Scientist: The target is a CHRD domain-containing protein from Streptomyces: MRVSTAAATAALGAAALLASTAGTATAAPAAPADPVGGHGTHLVLLDGAQEVPGPGDPDGTGRFLYRISHGKLCYKLSVENVAPPTAAHIHIGQSGEAGPVIVTLNTPPENGSSSGCIRAQRTQTEANASTVLTYWELQGIKQNPFFFYTNVHNAQFPAGAVRGQL

The starting binder is a nanobody, numbered sequentially along its chain: QVQLVESGGGLVQAGGSLRLSCAASGFTVSRYIMTWYRQAPGKEREWVAAIFPGGIFTHYADSVKGRFTISRDNAKNTVYLQMNSLKPEDTAVYYCNVKHEEGGGPLRAYWGQGTQVTVSA

The predicted pose of the binder on its target:
């Protein structure tokens, strides 16, 4: 009993040990080092239920596609079933919070889209503060997108008709 | 009505430390991205550090990373820049900055008047 189970577990350990020891430890972790960086376009879905204070437009929807590369944020913003938009922005704020504007977007037409690119700059002037991002605002969006949201305003919903987290 | 007042600058030997303060009024610092910039004589103003709402995220220029720490005290409505291991190249006027849409108007950048930091060799 004792010797056979000890020998069997040693032999089982040897069998398992021989199978497991040399081959497994080295090969697998090596190396496909795929620090995959860079990727394409992000999609944000906007609706009125996400707005704060809200809700916004119960029938309105929107899509915000964006890509960050080479120190720029480029985007396409579209809306459907909203009254004519008067403004569009990126704000800082988590889901369920309202926060300040950090940059103005090109306002989409009713049932249509707008596009643009916003270049990050190291400094801002009083004249351009609303139309450029700072380097650290862009890095904040890149590293922590969920802390930012985009929205579209109109006369019917001046606090925001539709909203989506980045 | 938005105002920023920097203080805490001075003359310090290389390797020393200073703590800068930016007292804010007219808005709540915890709701905004607050930023430090600096400008050395004959140079363009450059970004130094930023702190995001909730303290969840801080950014630093490569030249100060590991030496400078941005923080805030919400009860005092004040942002700080702790500067350690100071070098002569840190000599500059330091400015606090915020982007704000005061009174529902257009978004603008607001600056304090700055505080001088001089680091002697």
């Amino acid at each position: 009993m004792r010797v056979s189970t000890a020998a069997a577990t040693a032999a089982l350990g040897a069998a398992a040990l021989l199978a497991s020891t040399a081959g497994t430890a080295t090969a697998a972790p090596a190396a496909p080092a795929d620090p995959v960086g860079g990727h394409g376009t992000h999609l944000v879905l906007l609706d009125g239920a996400q707005e704060v204070p809200g809700p916004g437009d119960p029938d309105g929807t929107g899509r915000f596609l964006y890509r960050i590369s080479h120190g720029k944020l480029c985007y396409k913003l579209s809306v459907e079933n909203v009254a004519p938009p008067t403004a569009a922005h990126i704000h800082i704020g988590q889901s369920g919070e309202a926060g300040p504007v950090i940059v103005t977007l090109n306002t989409p037409p009713e049932n249509g889209s707008s596009s643009g690119c916003i270049r990050a700059q190291r400094t801002q002037t009083e004249a351009n503060a609303s139309t450029v991002l700072t380097y650290w605002e862009l890095q904040g969006i890149k590293q922590n997108p969920f802390f930012f949201y985009t929205n579209v305003h109109n006369a019917q919903f001046p606090a925001g008709a539709v909203r989506g987290q980045l | 009505q938005v105002q920023l007042v920097e203080s805490g600058g001075g003359l310090v030997q290389a390797g020393g430390s200073l703590r800068l303060s930016c007292a804010a009024s007219g808005f709540t610092v915890s709701r905004y991205i607050m930023t430090w910039y600096r400008q050395a004589p004959g140079k363009e103003r450059e970004w130094v550090a930023a702190i995001f709402p909730g303290g969840i995220f801080t950014h630093y220029a490569d030249s100060v990373k590991g030496r400078f720490t941005i923080s805030r005290d919400n009860a005092k409505n004040t942002v700080y820049l702790q500067m350690n291991s100071l070098k002569p190249e840190d000599t500059a006027v330091y400015y606090c900055n915020v982007k704000h849409e005061e009174g529902g108007g257009p978004l603008r950048a607001y600056w304090g008047q700055g505080t001088q930091v001089t680091v002697s060799a």

What is the site like?

Colleague: Every structure and outcome here is predicted by computation, and none is measured. The target offers a hydrophobic patch of Ile92, Trp136, Phe147 and Phe148, covered by binder residues including Ile33, Trp47, Phe52 and Ile56. Binder Lys99 forms a salt bridge with target Glu137 and hydrogen bonds to the target backbone at Ile102, Ala129 and Val132. Binder Tyr32, Glu101 and Leu107 lie along the target's Pro100 to Ile102 stretch.

Scientist: Round one edits the binder with Ala50Pro and Leu107Val. What happens?

Colleague: The pair is superior by the score and becomes the running best. Binder Pro50 rests against target Trp136, as alanine does. The shorter Val107 keeps target Val101 and Ser130 but loses Ile102, and binder Tyr37 loses its hydrogen bond to the backbone of target Arg122. These contacts don't explain the gain.

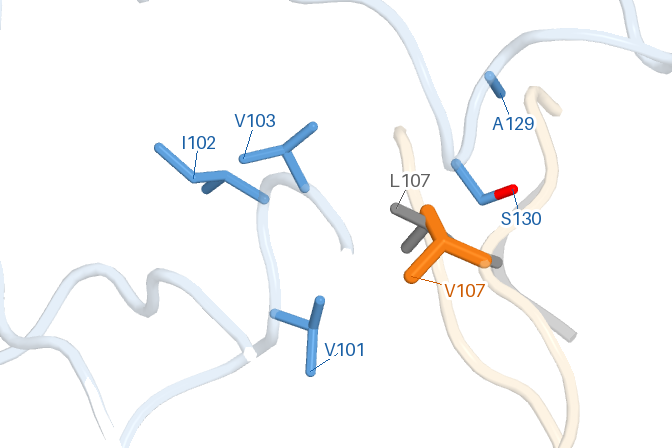
Leu107Val near target Val101, Ile102 and Ser130, with the old side chain gray, the new one orange and target residues blue. Here and below, any dashes link polar atoms that lie close in one sampled model; some don't hold up in repeat predictions, and the text doesn't count them.

Scientist: What about Pro50Glu with Ile56Asn?

Colleague: The predicted effect is strongly negative, and the binder has no reliable placement. In the running best, these positions touch target Trp136 and Phe147, respectively. Charged or polar groups probably suit those aromatic surfaces poorly, since burying them costs their hydrogen bonds with water.

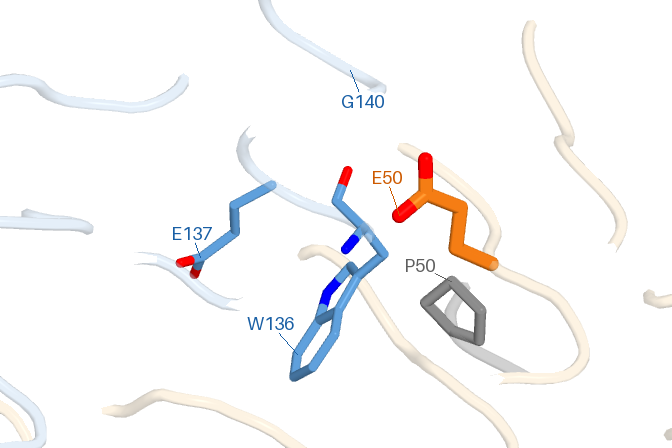
Pro50Glu beside target Trp136, Glu137 and Gly140.

Scientist: And Thr35Val with Val107Gln?

Colleague: That is computed to be highly unfavorable. Binder Thr35 meets target Trp136, while Val107 meets target Val101 and Ser130. One edit removes a hydroxyl and the other adds an amide, but the resulting complex is too uncertain to show which matters.

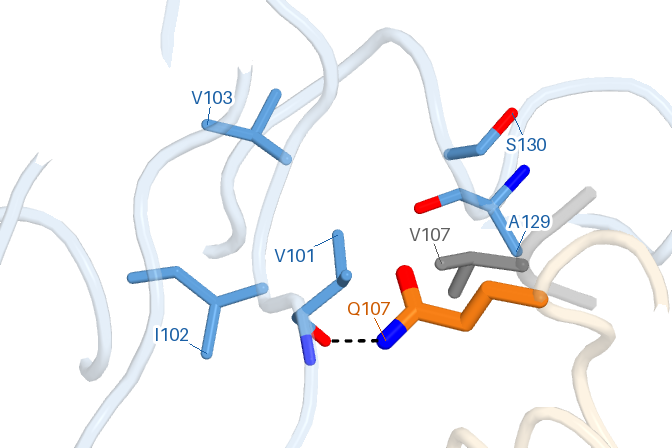
Val107Gln among target Val101, Ile102 and Ser130.

Scientist: How do Thr35Asn and Phe57Pro fare in round four?

Colleague: They are far inferior to the running best by the score. Binder Asn35 only grazes target Trp136, and Pro57 gives up phenylalanine's contacts with target Gln139 and Gly140. Thinner coverage of that helix may be the cost, despite a new contact between binder Ile33 and target Glu137.

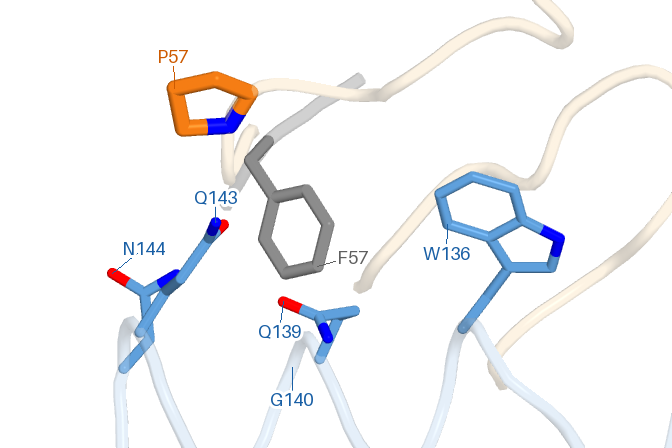
Phe57Pro alongside target Gln139, Gly140 and Gln143.

Scientist: What comes of Arg31Tyr and Ile33Trp?

Colleague: A large negative predicted effect, with no dependable arrangement of the complex. Beforehand, binder Arg31 hydrogen bonds to the backbone of target Ala98, and Ile33 sits against target Ile92. Tyrosine may forfeit that bond, and tryptophan may crowd the patch.

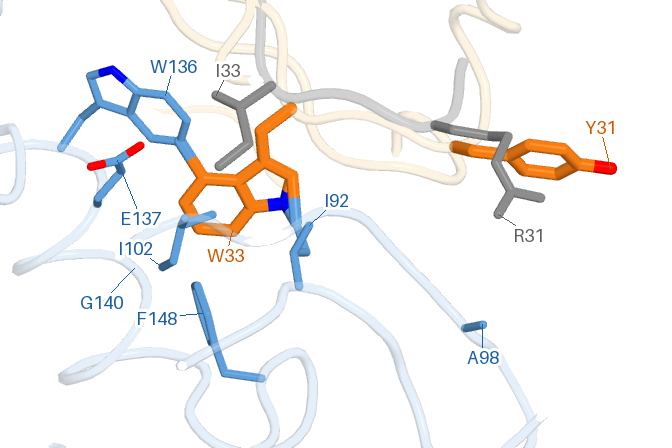
Ile33Trp and Arg31Tyr with target Ile92, Ala98 and Trp136.

Scientist: Round six brings Phe52Leu and Phe57His. What is the result?

Colleague: It is computed to be very unfavorable. Between them, the binder's phenylalanines cover target Ile92, Trp136, Gln139 and Gly140. Leucine is smaller and histidine more polar, but the binder's position becomes uncertain, so no new contacts are available to explain the drop.

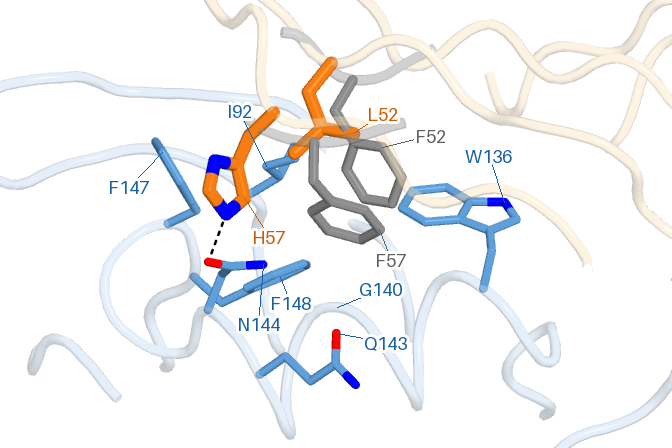
Phe57His and Phe52Leu near target Ile92, Trp136 and Gly140.

Scientist: What about Ile33Phe with Pro53Met?

Colleague: By the score, that design is much inferior. Binder Phe33 keeps target Ile92 and adds Trp136 and Phe148, while position 53 moves from target Ile92 to Phe147. However, binder Trp47 and Phe52 both lose target Trp136. The added bulk may displace useful packing by its neighbors.

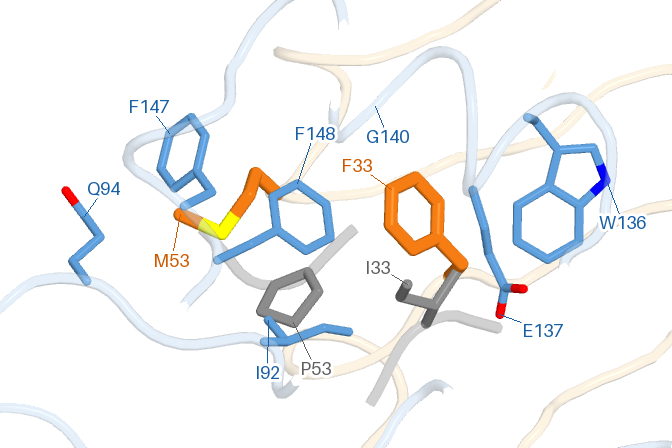
Ile33Phe and Pro53Met with target Ile92, Trp136, Phe147 and Phe148.

Scientist: And Ile56Asn with Lys99Arg?

Colleague: The predicted effect is sharply negative. Binder Arg99 retains lysine's salt bridge and backbone bonds, and adds a hydrogen bond to target Gln124. Meanwhile, binder Asn56 lets go of target Phe147, and binder Phe52 loses target Ile92. Lost hydrophobic contact is a plausible cause, though arginine could contribute.

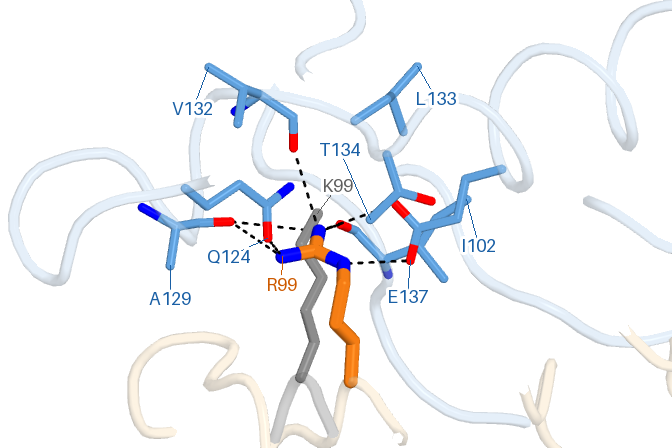
Lys99Arg among target Ile102, Gln124, Ala129, Val132 and Glu137.

Scientist: How does round nine go, with Ile33Met and Ile56Gly?

Colleague: It is computed to be unfavorable. Binder Met33 holds target Ile92 and also reaches Trp136 and Glu137. Glycine leaves position 56 without a side chain for target Phe147, and binder Phe52 again loses target Ile92. Methionine's extra reach apparently doesn't compensate.

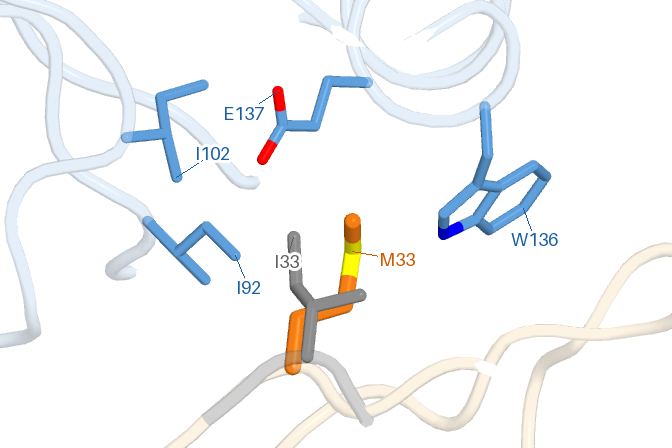
Ile33Met beside target Ile92, Trp136 and Glu137.

Scientist: What do Tyr32His and Phe52Trp do?

Colleague: They leave the design far inferior by the score. Binder His32 still touches target Pro100. Trp52 keeps phenylalanine's contacts and adds target Glu137 and Phe148, while binder Trp47 loses target Tyr135. The larger ring might shift the fit, but the contacts don't clearly account for such a loss.

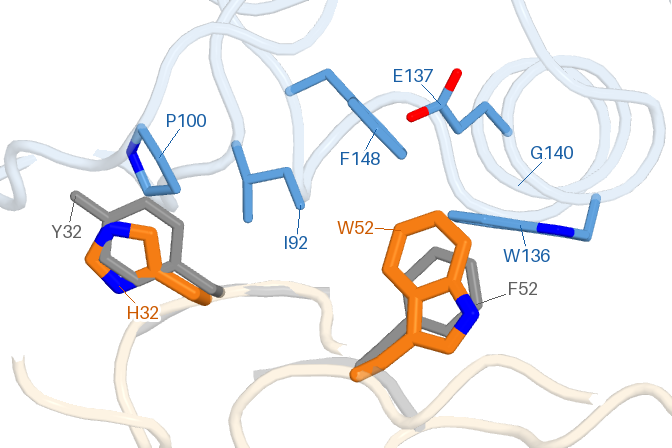
Phe52Trp and Tyr32His near target Ile92, Pro100 and Trp136.

Scientist: Next come Pro53Leu and Ile56Met. How do they compare?

Colleague: Their predicted effect is heavily negative, and no trustworthy pose emerges. Binder Pro53 and Ile56 ordinarily meet target Ile92 and Phe147. Both replacements are hydrophobic but more flexible, so shape or loop rigidity may matter here.

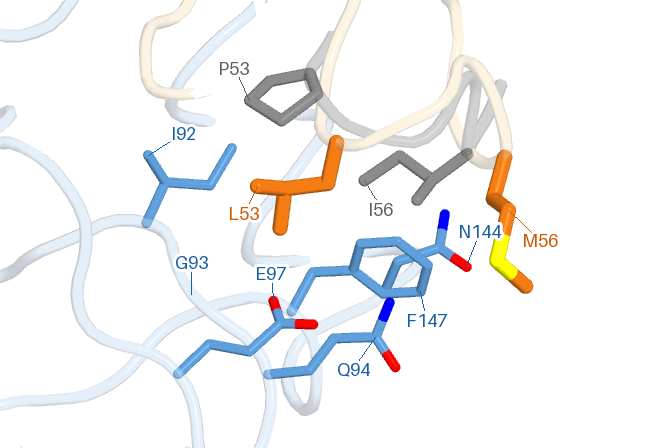
Pro53Leu and Ile56Met with target Ile92, Gln94 and Phe147.

Scientist: And Ile56Phe with Val107His?

Colleague: That pair is inferior by the score. Binder Phe56 keeps target Phe147 and adds Ile92, Asn144 and Phe148. Binder His107 adds packing against target Ile102 and Val103, plus hydrogen bonds to the backbone of Ile102 and Ala129. These richer contacts don't explain the outcome, and round one's design remains the running best.

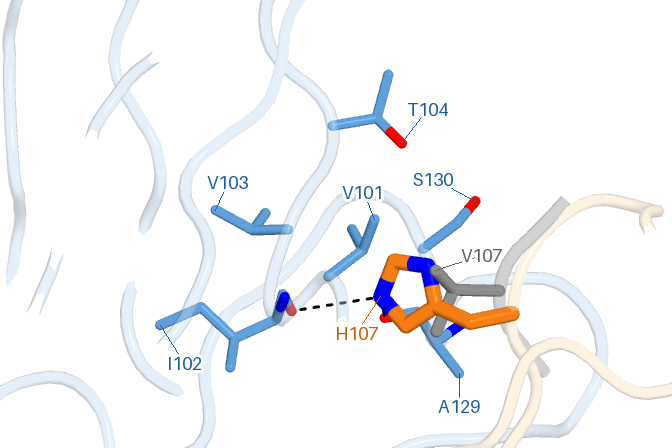
Val107His among target Val101, Ile102, Val103 and Ala129.

Scientist: What about Glu101Ser and Val107Leu in round thirteen?

Colleague: The predicted effect is positive, and both edits enter the running best. Binder Ser101 gives up glutamate's contact with target Pro100. The restored Leu107 touches target Ile102 and Val103 as well as Val101 and Ser130. Fuller nonpolar packing may help, as may removing a charge beside the target's proline, but the effects can't be separated.

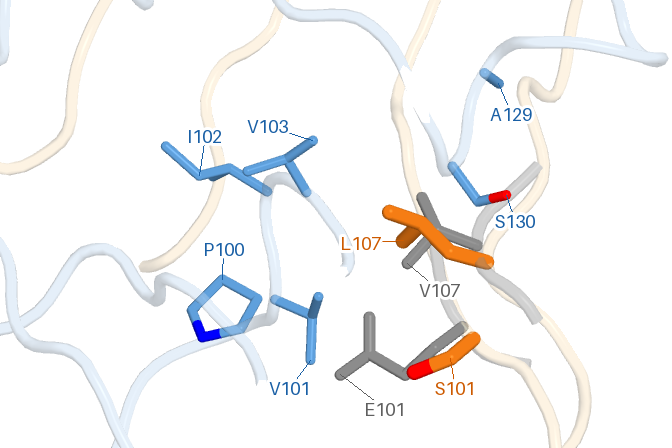
Val107Leu and Glu101Ser along target Pro100, Val101, Ile102 and Val103.

Scientist: How do Thr35Met and Lys99Arg fare on that design?

Colleague: They are computed to be unfavorable. Binder Met35 still meets target Trp136, and Arg99 preserves the salt bridge and backbone bonds. Some contacts appear elsewhere, but binder Tyr37 loses target Trp136 and binder Phe52 loses target Ile92. The larger side chains may disturb the surrounding fit.

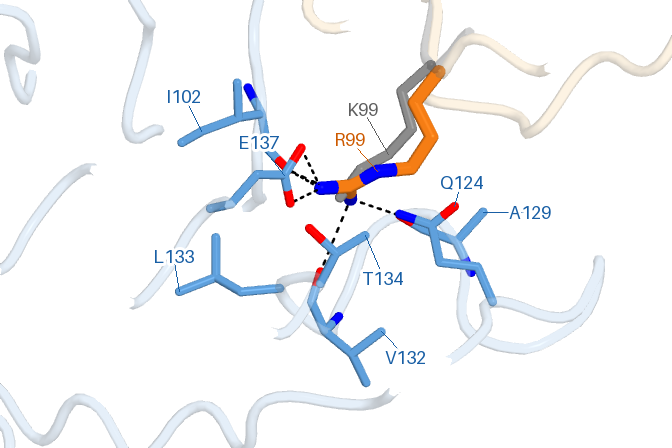
Lys99Arg beside target Ile102, Ala129, Val132 and Glu137.

Scientist: What follows from Ile33Val and Ile56Ala?

Colleague: A design greatly inferior by the score. The shortened side chains still touch target Ile92 and Phe147, respectively, though perhaps less snugly. Binder Tyr37 also loses target Trp136, and binder Phe57 trades target Gln139 for Asn144.

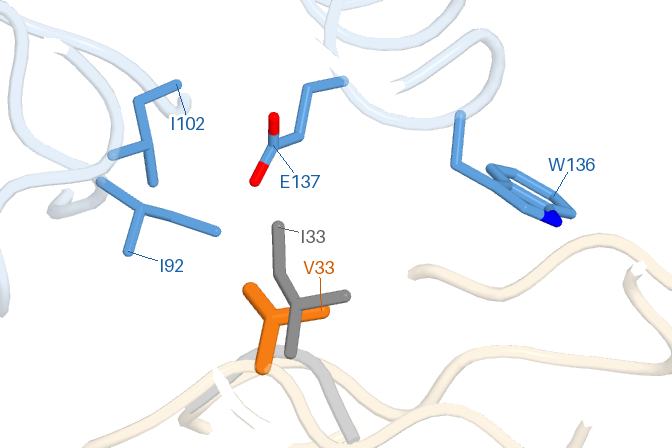
Ile33Val near target Ile92, Ile102 and Trp136.

Scientist: And Tyr32Ser with Phe52Val?

Colleague: This pair is computed to be favorable and is carried forward. Binder Ser32 releases target Pro100, while Val52 keeps target Ile92 but loses Trp136. Binder Ile33 now reaches both Pro100 and Trp136, and binder Glu44 meets target Arg122. Binder Thr35 and Tyr37 stop packing against target Trp136, and binder Pro53 leaves target Ile92. The smaller side chains may let the binder settle differently, though neither edit earns the credit alone.

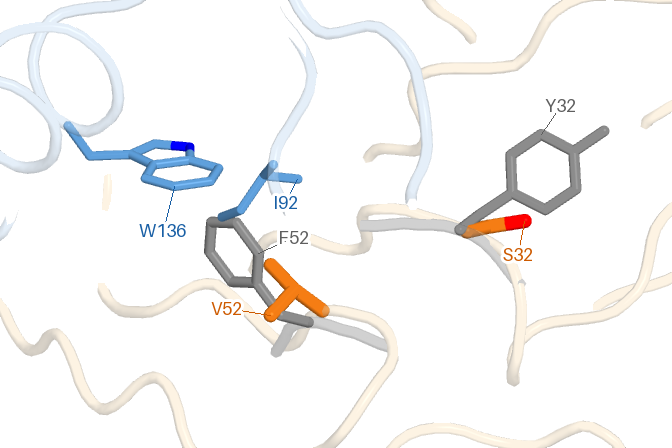
Phe52Val and Tyr32Ser near target Ile92 and Trp136, with the old binder laid onto the new pose.

Scientist: Which design is best overall?

Colleague: The one from that round: QVQLVESGGGLVQAGGSLRLSCAASGFTVSRSIMTWYRQAPGKEREWVAPIVPGGIFTHYADSVKGRFTISRDNAKNTVYLQMNSLKPEDTAVYYCNVKHSEGGGPLRAYWGQGTQVTVSA

It carries Tyr32Ser, Ala50Pro, Phe52Val and Glu101Ser, with position 107 back at leucine. It is far superior to the start by the score, and its interface is predicted with confidence.

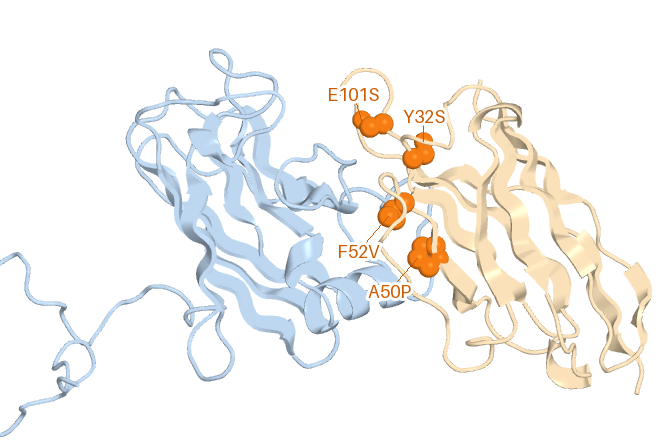
The whole final complex, with the target pale blue, the binder pale orange and side chains that differ from the start as orange spheres.

Scientist: So what does this target want from a binder?

Colleague: The predictions favor well-fitted hydrophobic cover for target Ile92, Trp136 and Phe147. In the best design, binder Ile33 spans target Ile92, Pro100 and Trp136, binder Ile56 meets target Phe147, and binder Phe57 lays an aromatic ring across the patch. Binder Trp47 and Pro50 also flank target Trp136, while binder Thr35 and His59 hydrogen bond to it.

They also favor lysine at binder position 99, pairing with target Glu137 and bonding to the backbone of Ile102, and an aliphatic side chain at 107 against target Val101. Small residues suit binder positions 32, 52 and 101 in the combinations seen.

The predictions discourage resizing binder Ile33, replacing Thr35, Pro53, Ile56 or Phe57, and placing glutamate at 50 or arginine at 99. Every round pairs its edits, so those warnings are inferences about individual positions. Adding bulk just to gain contacts is a poor guide here, since several designs that touch more of the target are computed to be unfavorable.